Client: The target is a CsgH-like domain-containing protein from Burkholderia.

Target sequence: MVGIHDLNAYFDIAASAGGVNIVPHVQAAAPVDVSYSLRITKTGGAGSASLTRSGESRLAGGEDRPLATMRLSVDSGDICKATLVLHVNGEHAEYSVDCNPQRASN

Starting binder sequence: SEEELKRIADEFLEKAGPLLDPETRKDLKALKRLVLGEAERQEIQAAANKILQATRNRQPDKYPEVVKIFNKYFIKISQELARLNQ

Here is the predicted structure of the unmutated complex.
Amino acid sequence: MVGIHDLNAYFDIAASAGGVNIVPHVQAAAPVDVSYSLRITKTGGAGSASLTRSGESRLAGGEDRPLATMRLSVDSGDICKATLVLHVNGEHAEYSVDCNPQRASN
Amino acid sequence: SEEELKRIADEFLEKAGPLLDPETRKDLKALKRLVLGEAERQEIQAAANKILQATRNRQPDKYPEVVKIFNKYFIKISQELARLNQ
């Protein structure tokens, strides 16, 4: 049975004009159905925002699948956090990353 | 086994390291330390995403190959960490 340890997930986070594109990806070692919940929060001078997307995806074994494409504006001082929760066969895992590519590094 | 985890991690760095600029290569070494220290999944994944984001921004022509290497080795690492945690 495929579980959370048979998955790899990562975020494709790319700067765009005045903002960011956020695309969570998932890959599985074997064919599996996953469900996901994606939440993006932004906090900055203009206040807070929260965006959510959820859904299901059928993965082929070895397939690297983009789950969603999220776009939002960000300024260099904004704190952006993307959180992905995956559910597979009664197990779950949470993944979080900084999604503001315009912030000072590290 | 811990020896197998180290072998997987060493091979991962051998494949990915030459593709990365020196600044990002420091982050790759830090990621290896997290893996060998059996850090929590979220911490390892966050460190991996930092490297992928840096590669996408500073070396976009290298990014697709780096992603393929990360996908290949992170399933292996996750499986071995789960085995060690049993």
């Amino acid at each position: 049975m495929v579980g959370i340890h048979d998955l790899n997930a990562y975020f494709d986070i790319a700067a765009s004009a005045g903002g960011v594109n956020i695309v969570p990806h998932v890959q599985a070692a074997a064919p599996v159905d996953v469900s996901y919940s994606l939440r993006i929060t932004k906090t900055g001078g203009a206040g807070s925002a929260s965006l959510t997307r959820s859904g299901e995806s059928r993965l082929a074994g070895g397939e690297d699948r983009p789950l969603a494409t999220m776009r939002l504006s960000v300024d260099s001082g904004d704190i952006c956090k993307a959180t992905l929760v995956l559910h597979v066969n009664g197990e779950h895992a949470e993944y979080s990353v900084d999604c503001n590519p315009q912030r000072a590094s590290n | 086994s811990e020896e197998e985890l180290k072998r997987i991690a060493d091979e991962f760095l051998e494949k990915a390291g030459p593709l990365l600029d020196p600044e990002t290569r420091k982050d790759l070494k830090a990621l290896k330390r997290l893996v060998l220290g059996e850090a929590e999944r979220q911490e390892i994944q966050a460190a991996a995403n930092k490297i992928l984001q840096a590669t996408r921004n500073r070396q976009p022509d290298k990014y697709p190959e780096v992603v393929k290497i990360f996908n290949k080795y992170f399933i292996k690492i996750s499986q071995e960490l789960a085995r060690l945690n049993q």

Consultant: Every structure and outcome here is a computed prediction, and none has been tested by experiment.

Client: The first trial changes the binder's glutamine 42 to leucine and leucine 52 to lysine. What happens?

Consultant: Binder Gln42 only grazes target Glu94, while Leu52 rests against target Tyr10. The variant scores far below the starting design, which remains the template, meaning the best design so far. No reliable binding arrangement emerges. Lysine may be a poor partner for the ring that leucine covers, but the two changes cannot be judged separately.

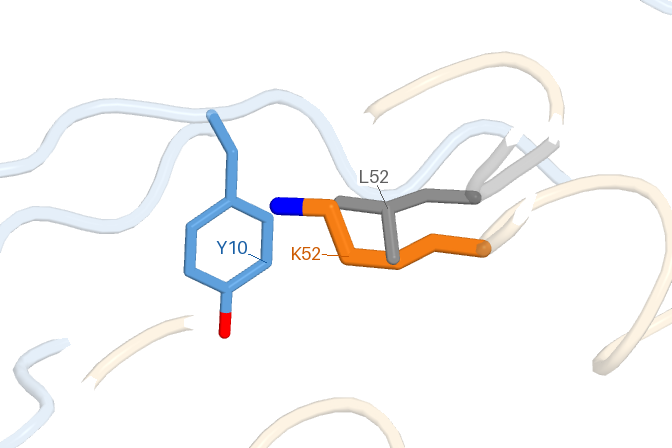
Leucine 52 to lysine beside target Tyr10, with the old side chain gray, the new one orange and the target blue. Here and below, any dashes link polar atoms that lie close in one sampled model; some don't hold up in repeat predictions, and the text doesn't count them.

Client: What about arginine 41 to methionine with asparagine 49 to lysine?

Consultant: Both sit in the binder's third helix. Arg41 touches target Ala93, and Asn49 meets target Tyr10 and Val97 while hydrogen bonding to the backbone of Phe11. The modelled interaction gets much weaker, and the binder's placement is uncertain. A short amide suits an exposed strand backbone, so losing it is a plausible cause, though methionine may contribute.

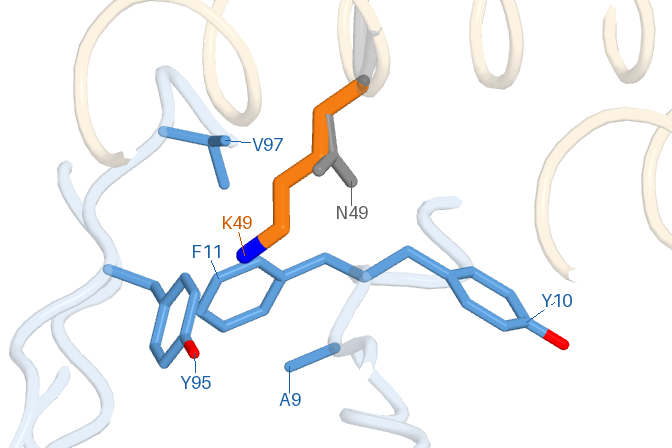
Asparagine 49 to lysine, overlaid on the template's pose near target Tyr10, Phe11 and Val97.

Client: And glutamine 45 to tyrosine with asparagine 57 to histidine?

Consultant: Binder Gln45 lies against target Tyr95, and Asn57 has no lasting partner. This pair is far inferior by the score, with no dependable pose. A rigid ring might crowd the space beside Tyr95, but its effect is not isolated.

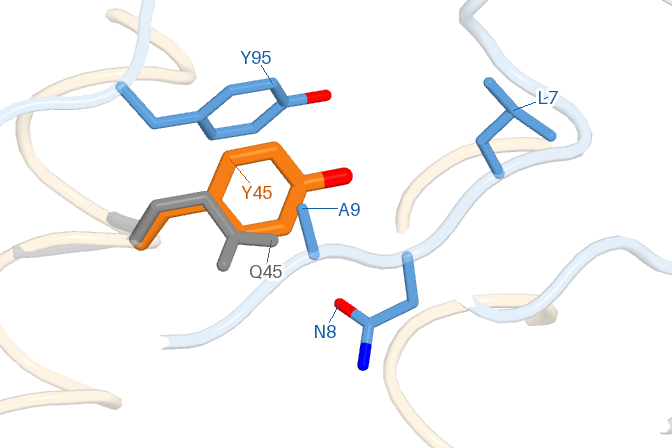
Glutamine 45 to tyrosine, overlaid on the template's pose near target Ala9 and Tyr95.

Client: How does glutamine 79 to methionine fare?

Consultant: Gln79, in the binder's fourth helix, hydrogen bonds to Asp6 in a target loop. This change alone scores far below the template and leaves the binding arrangement unresolved. Methionine has a similar length but cannot donate a hydrogen bond, which suggests that the polar tip matters.

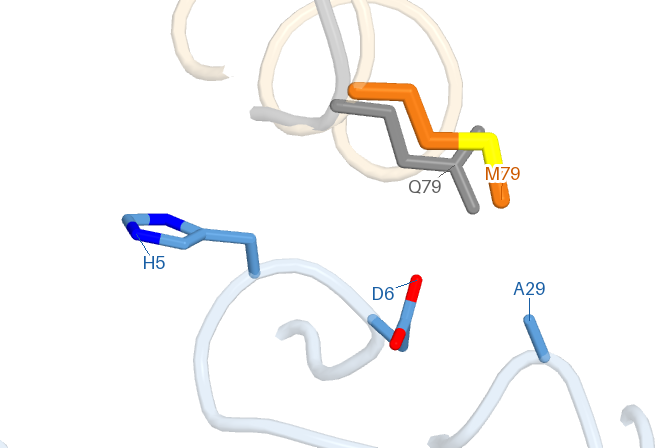
Glutamine 79 to methionine, placed on the template's pose beside target His5, Asp6 and Ala29.

Client: What does asparagine 49 to tryptophan do?

Consultant: It replaces the binder amide that bonds to the backbone of target Phe11, next to Tyr10 and Val97. The predicted interaction weakens greatly, and no trustworthy contacts can be read. Like lysine, tryptophan is much larger than asparagine and probably cannot reproduce that close approach to the strand.

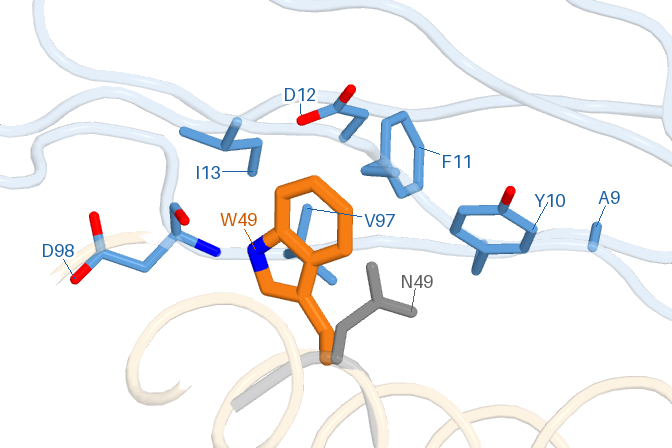
Asparagine 49 to tryptophan, placed on the template's pose among target Tyr10, Phe11 and Val97.

Client: Suppose the changes are arginine 41 to methionine and isoleucine 75 to threonine?

Consultant: Binder Arg41 contacts target Ala93, and Ile75 nestles against target Leu7, Asn8 and Ala29. By the score, the variant is greatly inferior, and its position on the target is unclear. The smaller, more polar threonine may fill that patch poorly. However, both trials containing Met41 fare badly, so that change could also be responsible.

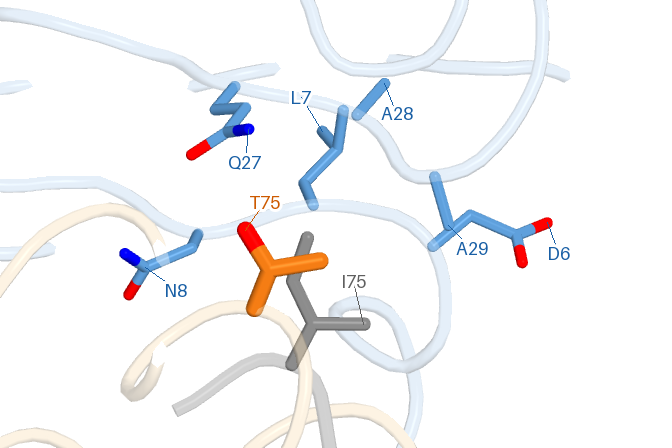
Isoleucine 75 to threonine, with target Leu7, Asn8 and Ala29.

Client: What comes of glutamine 45 to isoleucine?

Consultant: Binder Gln45 leans on target Tyr95, and this replacement scores far below the template. Ile45 still touches that ring, and binder Arg41 gains contact with target His5, plus hydrogen bonds to Tyr95 and the backbone of Ile4. These contacts do not explain the drop; added contacts need not mean a better design.

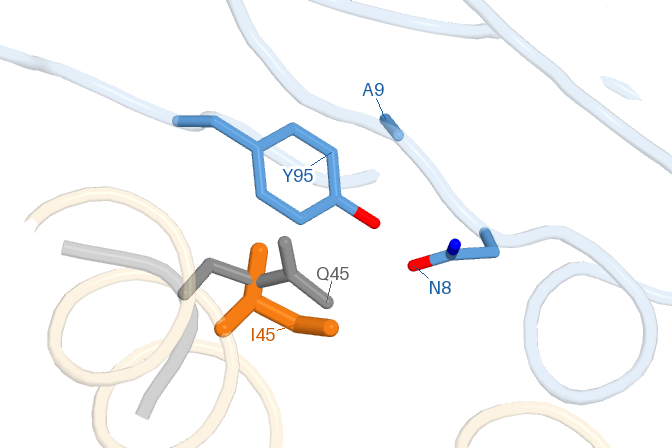
Glutamine 45 to isoleucine, with target Asn8, Ala9 and Tyr95.

Client: How about arginine 56 to tyrosine together with valine 67 to arginine?

Consultant: Binder Arg56 forms a salt bridge with target Asp12, and Val67 sits against target Tyr10. The modelled interaction becomes far weaker, without a credible pose. The pair removes a positive charge facing an acid and puts one at a nonpolar contact, and either could be costly.

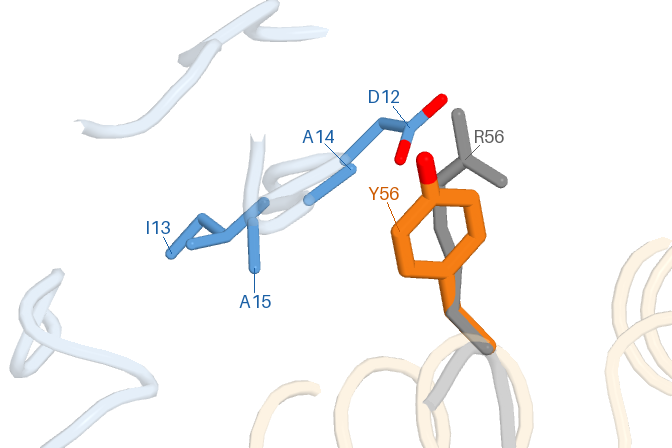
Arginine 56 to tyrosine, superimposed on the template's pose near target Asp12 and Ile13.

Client: And arginine 56 to tyrosine with phenylalanine 70 to leucine?

Consultant: Binder Arg56 pairs with target Asp12, whereas Phe70 only brushes target Asn8. Again the variant scores far below the template and cannot be placed reliably. The missing salt bridge is the shared suspect, although Leu70 might also disturb the binder's own packing.

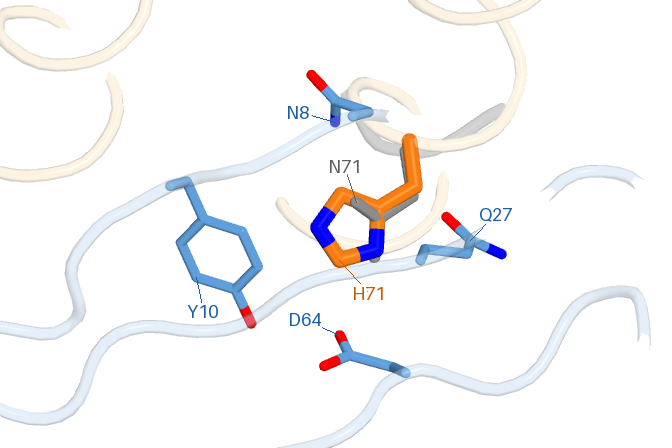
Asparagine 71 to histidine, with target Asn8, Gln27 and Asp64.

Client: What is the result of asparagine 71 to histidine?

Consultant: Binder Asn71 hydrogen bonds to target Asn8 and Asp64 and touches Gln27. The variant, which comes just before the Leu70 pair in the series, is inferior by the score. His71 bonds to target Gln27 instead, and binder Gln53 gains a bond to the backbone of target Ile13. These apparently do not make up for the lost link between Asn8 and Asp64.

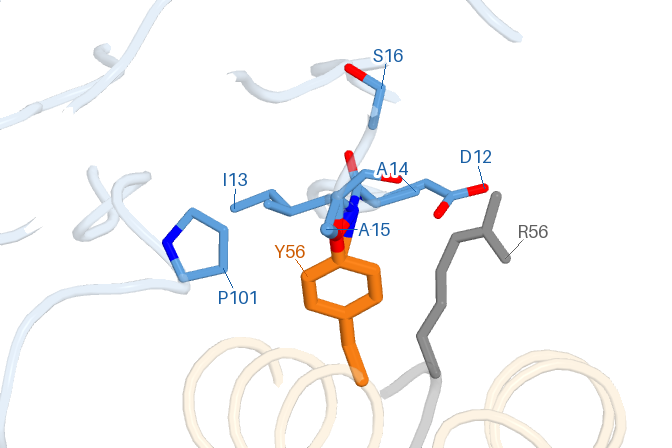
Arginine 56 to tyrosine in the Leu70 variant, with target Asp12, Ile13 and Ala14.

Client: What about asparagine 71 to leucine with glutamine 79 to tyrosine?

Consultant: Both binder amides make hydrogen bonds, Asn71 to target Asn8 and Asp64, and Gln79 to target Asp6. The computed interaction gets much weaker. Leu71 touches target Tyr10, Gln27 and Asp64, while Tyr79 finds no steady partner. Binder Ser78 loses its packing against target His5, though Arg41 gains a bond to the target's Ile4 backbone. Lost amide bonds are the likely cause, in keeping with the single changes at both positions.

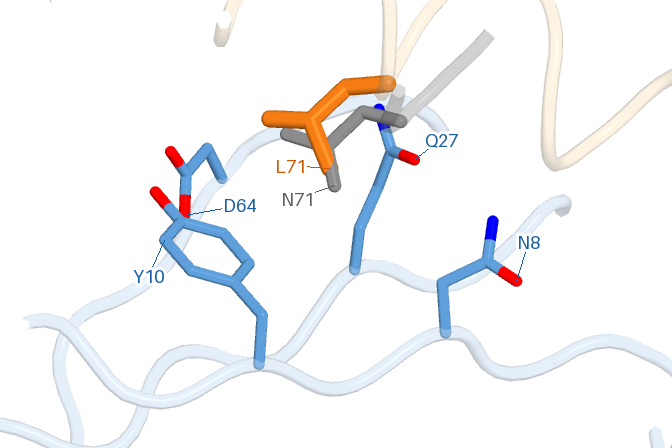
Asparagine 71 to leucine, with target Asn8, Tyr10, Gln27 and Asp64.

Client: How does arginine 56 to methionine compare?

Consultant: Here the binder's salt bridge partner for target Asp12 changes alone, and the result is far inferior by the score. The binder shifts, with Met56 meeting target Ile13. Binder Leu52 leaves target Tyr10 and binder Tyr63 leaves Asp12, while new hydrogen bonds join Tyr63 to the target's Phe11 backbone and Asn71 to target Gln27. The charge pair probably helps hold the helices in register.

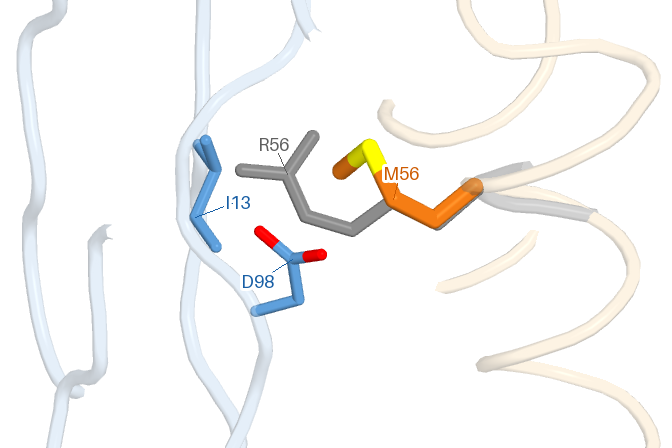
Arginine 56 to methionine near target Ile13 and Asp98, with the old binder laid onto the new pose.

Client: What follows from alanine 46 to arginine and serine 78 to aspartate?

Consultant: Binder Ala46 has no regular target contact, while Ser78 touches target His5 and bonds to its backbone. The pair scores far below the template, and the docking is uncertain. Aspartate cannot donate a hydrogen bond and may be repelled by target Asp6, but the bulky Arg46 could also interfere.

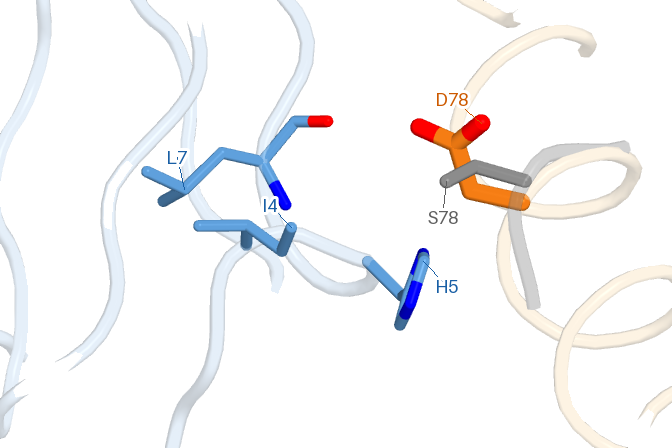
Serine 78 to aspartate, overlaid on the template's pose near target Ile4, His5 and Leu7.

Client: And glutamine 53 to leucine with serine 78 to asparagine?

Consultant: Binder Gln53 only skims target Ile13, Asp98, Asn100 and Pro101, and Ser78 bonds to the target's His5 backbone. The modelled interaction gets stronger, so both changes enter the template. Leu53 settles against Ile13. Asn78 still touches His5 but bonds to the backbone of target Leu7, and binder Gln45 gains a bond to the backbone of target Ser96. The nonpolar match, the longer polar reach or both may account for the gain.

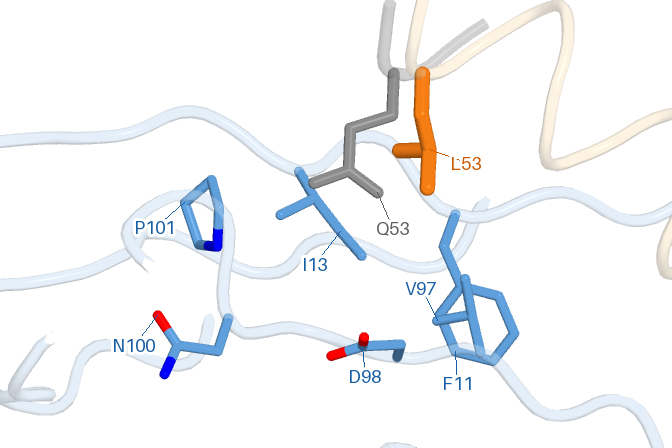
Glutamine 53 to leucine, with target Ile13, Asp98, Asn100 and Pro101.

Client: What does phenylalanine 74 to methionine do?

Consultant: Binder Phe74 lies against target Asn8. The variant is superior by the score and becomes the template. Met74 keeps that contact, and binder Ile75 picks up Asn8 while leaving target Ala29. The bond from Gln45 to target Ser96 disappears. A flexible side chain may let the helix sit more comfortably over the strand than a rigid ring does.

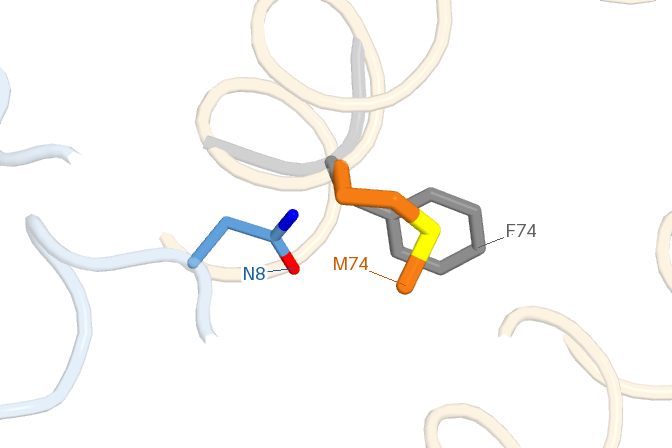
Phenylalanine 74 to methionine beside target Asn8.

Client: How about valine 67 to isoleucine?

Consultant: Binder Val67 touches target Tyr10. The variant scores about level with the template, so valine stays. Ile67 meets the same ring, and its extra carbon seems to add little.

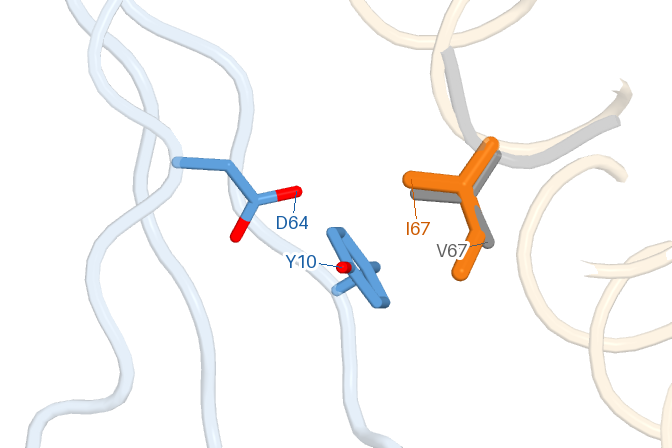
Valine 67 to isoleucine, with target Tyr10 and Asp64.

Client: And glutamine 79 to leucine?

Consultant: Binder Gln79 supplies the hydrogen bond to target Asp6. With leucine the predicted interaction gets weaker, and the template is kept. Leu79 touches target His5 instead. Binder Tyr63 also loses a hydrogen bond to target Asp12, and Ile75 its contact with target Gln27. As with methionine and tyrosine, giving up the bond to Asp6 is the likely cost.

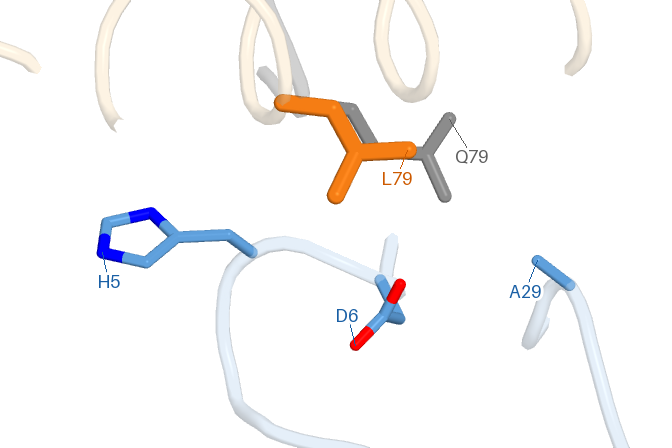
Glutamine 79 to leucine, with target His5, Asp6 and Ala29.

Client: Which design is best overall?

Consultant: It carries glutamine 53 to leucine, phenylalanine 74 to methionine and serine 78 to asparagine. It scores far above the start, and its interface is predicted with confidence.

Final sequence: SEEELKRIADEFLEKAGPLLDPETRKDLKALKRLVLGEAERQEIQAAANKILLATRNRQPDKYPEVVKIFNKYMIKINQELARLNQ

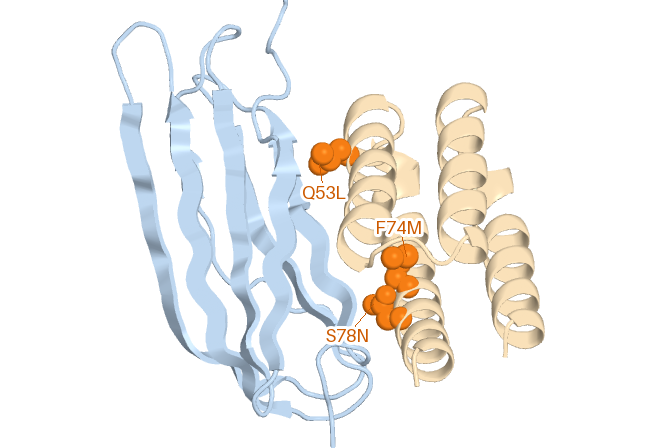
The whole final complex, with the target pale blue, the binder pale orange and the side chains that differ from the start as orange spheres.

Client: So what does this target want from a binder?

Consultant: The predictions favor two helices presenting well-placed polar groups to the target's strands and loops. Binder Arg56 pairs with target Asp12, helped by binder Tyr63. Amides do much of the rest: Asn49 to the target's Phe11 backbone, Asn71 to its Asn8 and Asp64, and Gln79 to its Asp6. Binder Gln45 is also preferred beside target Tyr95, for unclear reasons.

Around these, the predictions favor moderately sized nonpolar side chains: Leu52 and valine or isoleucine at 67 against target Tyr10, and Met74 and Ile75 over target Asn8. Leu53 against target Ile13 and Asn78 at the target's Leu7 backbone are supported only as a pair.

They disfavor removing the charge at binder position 56, putting a large residue at 49, or trading the amides at 71 and 79 for greasy or aromatic groups. New charges at 52, 67 and 78 also look risky, though each appears only alongside another change.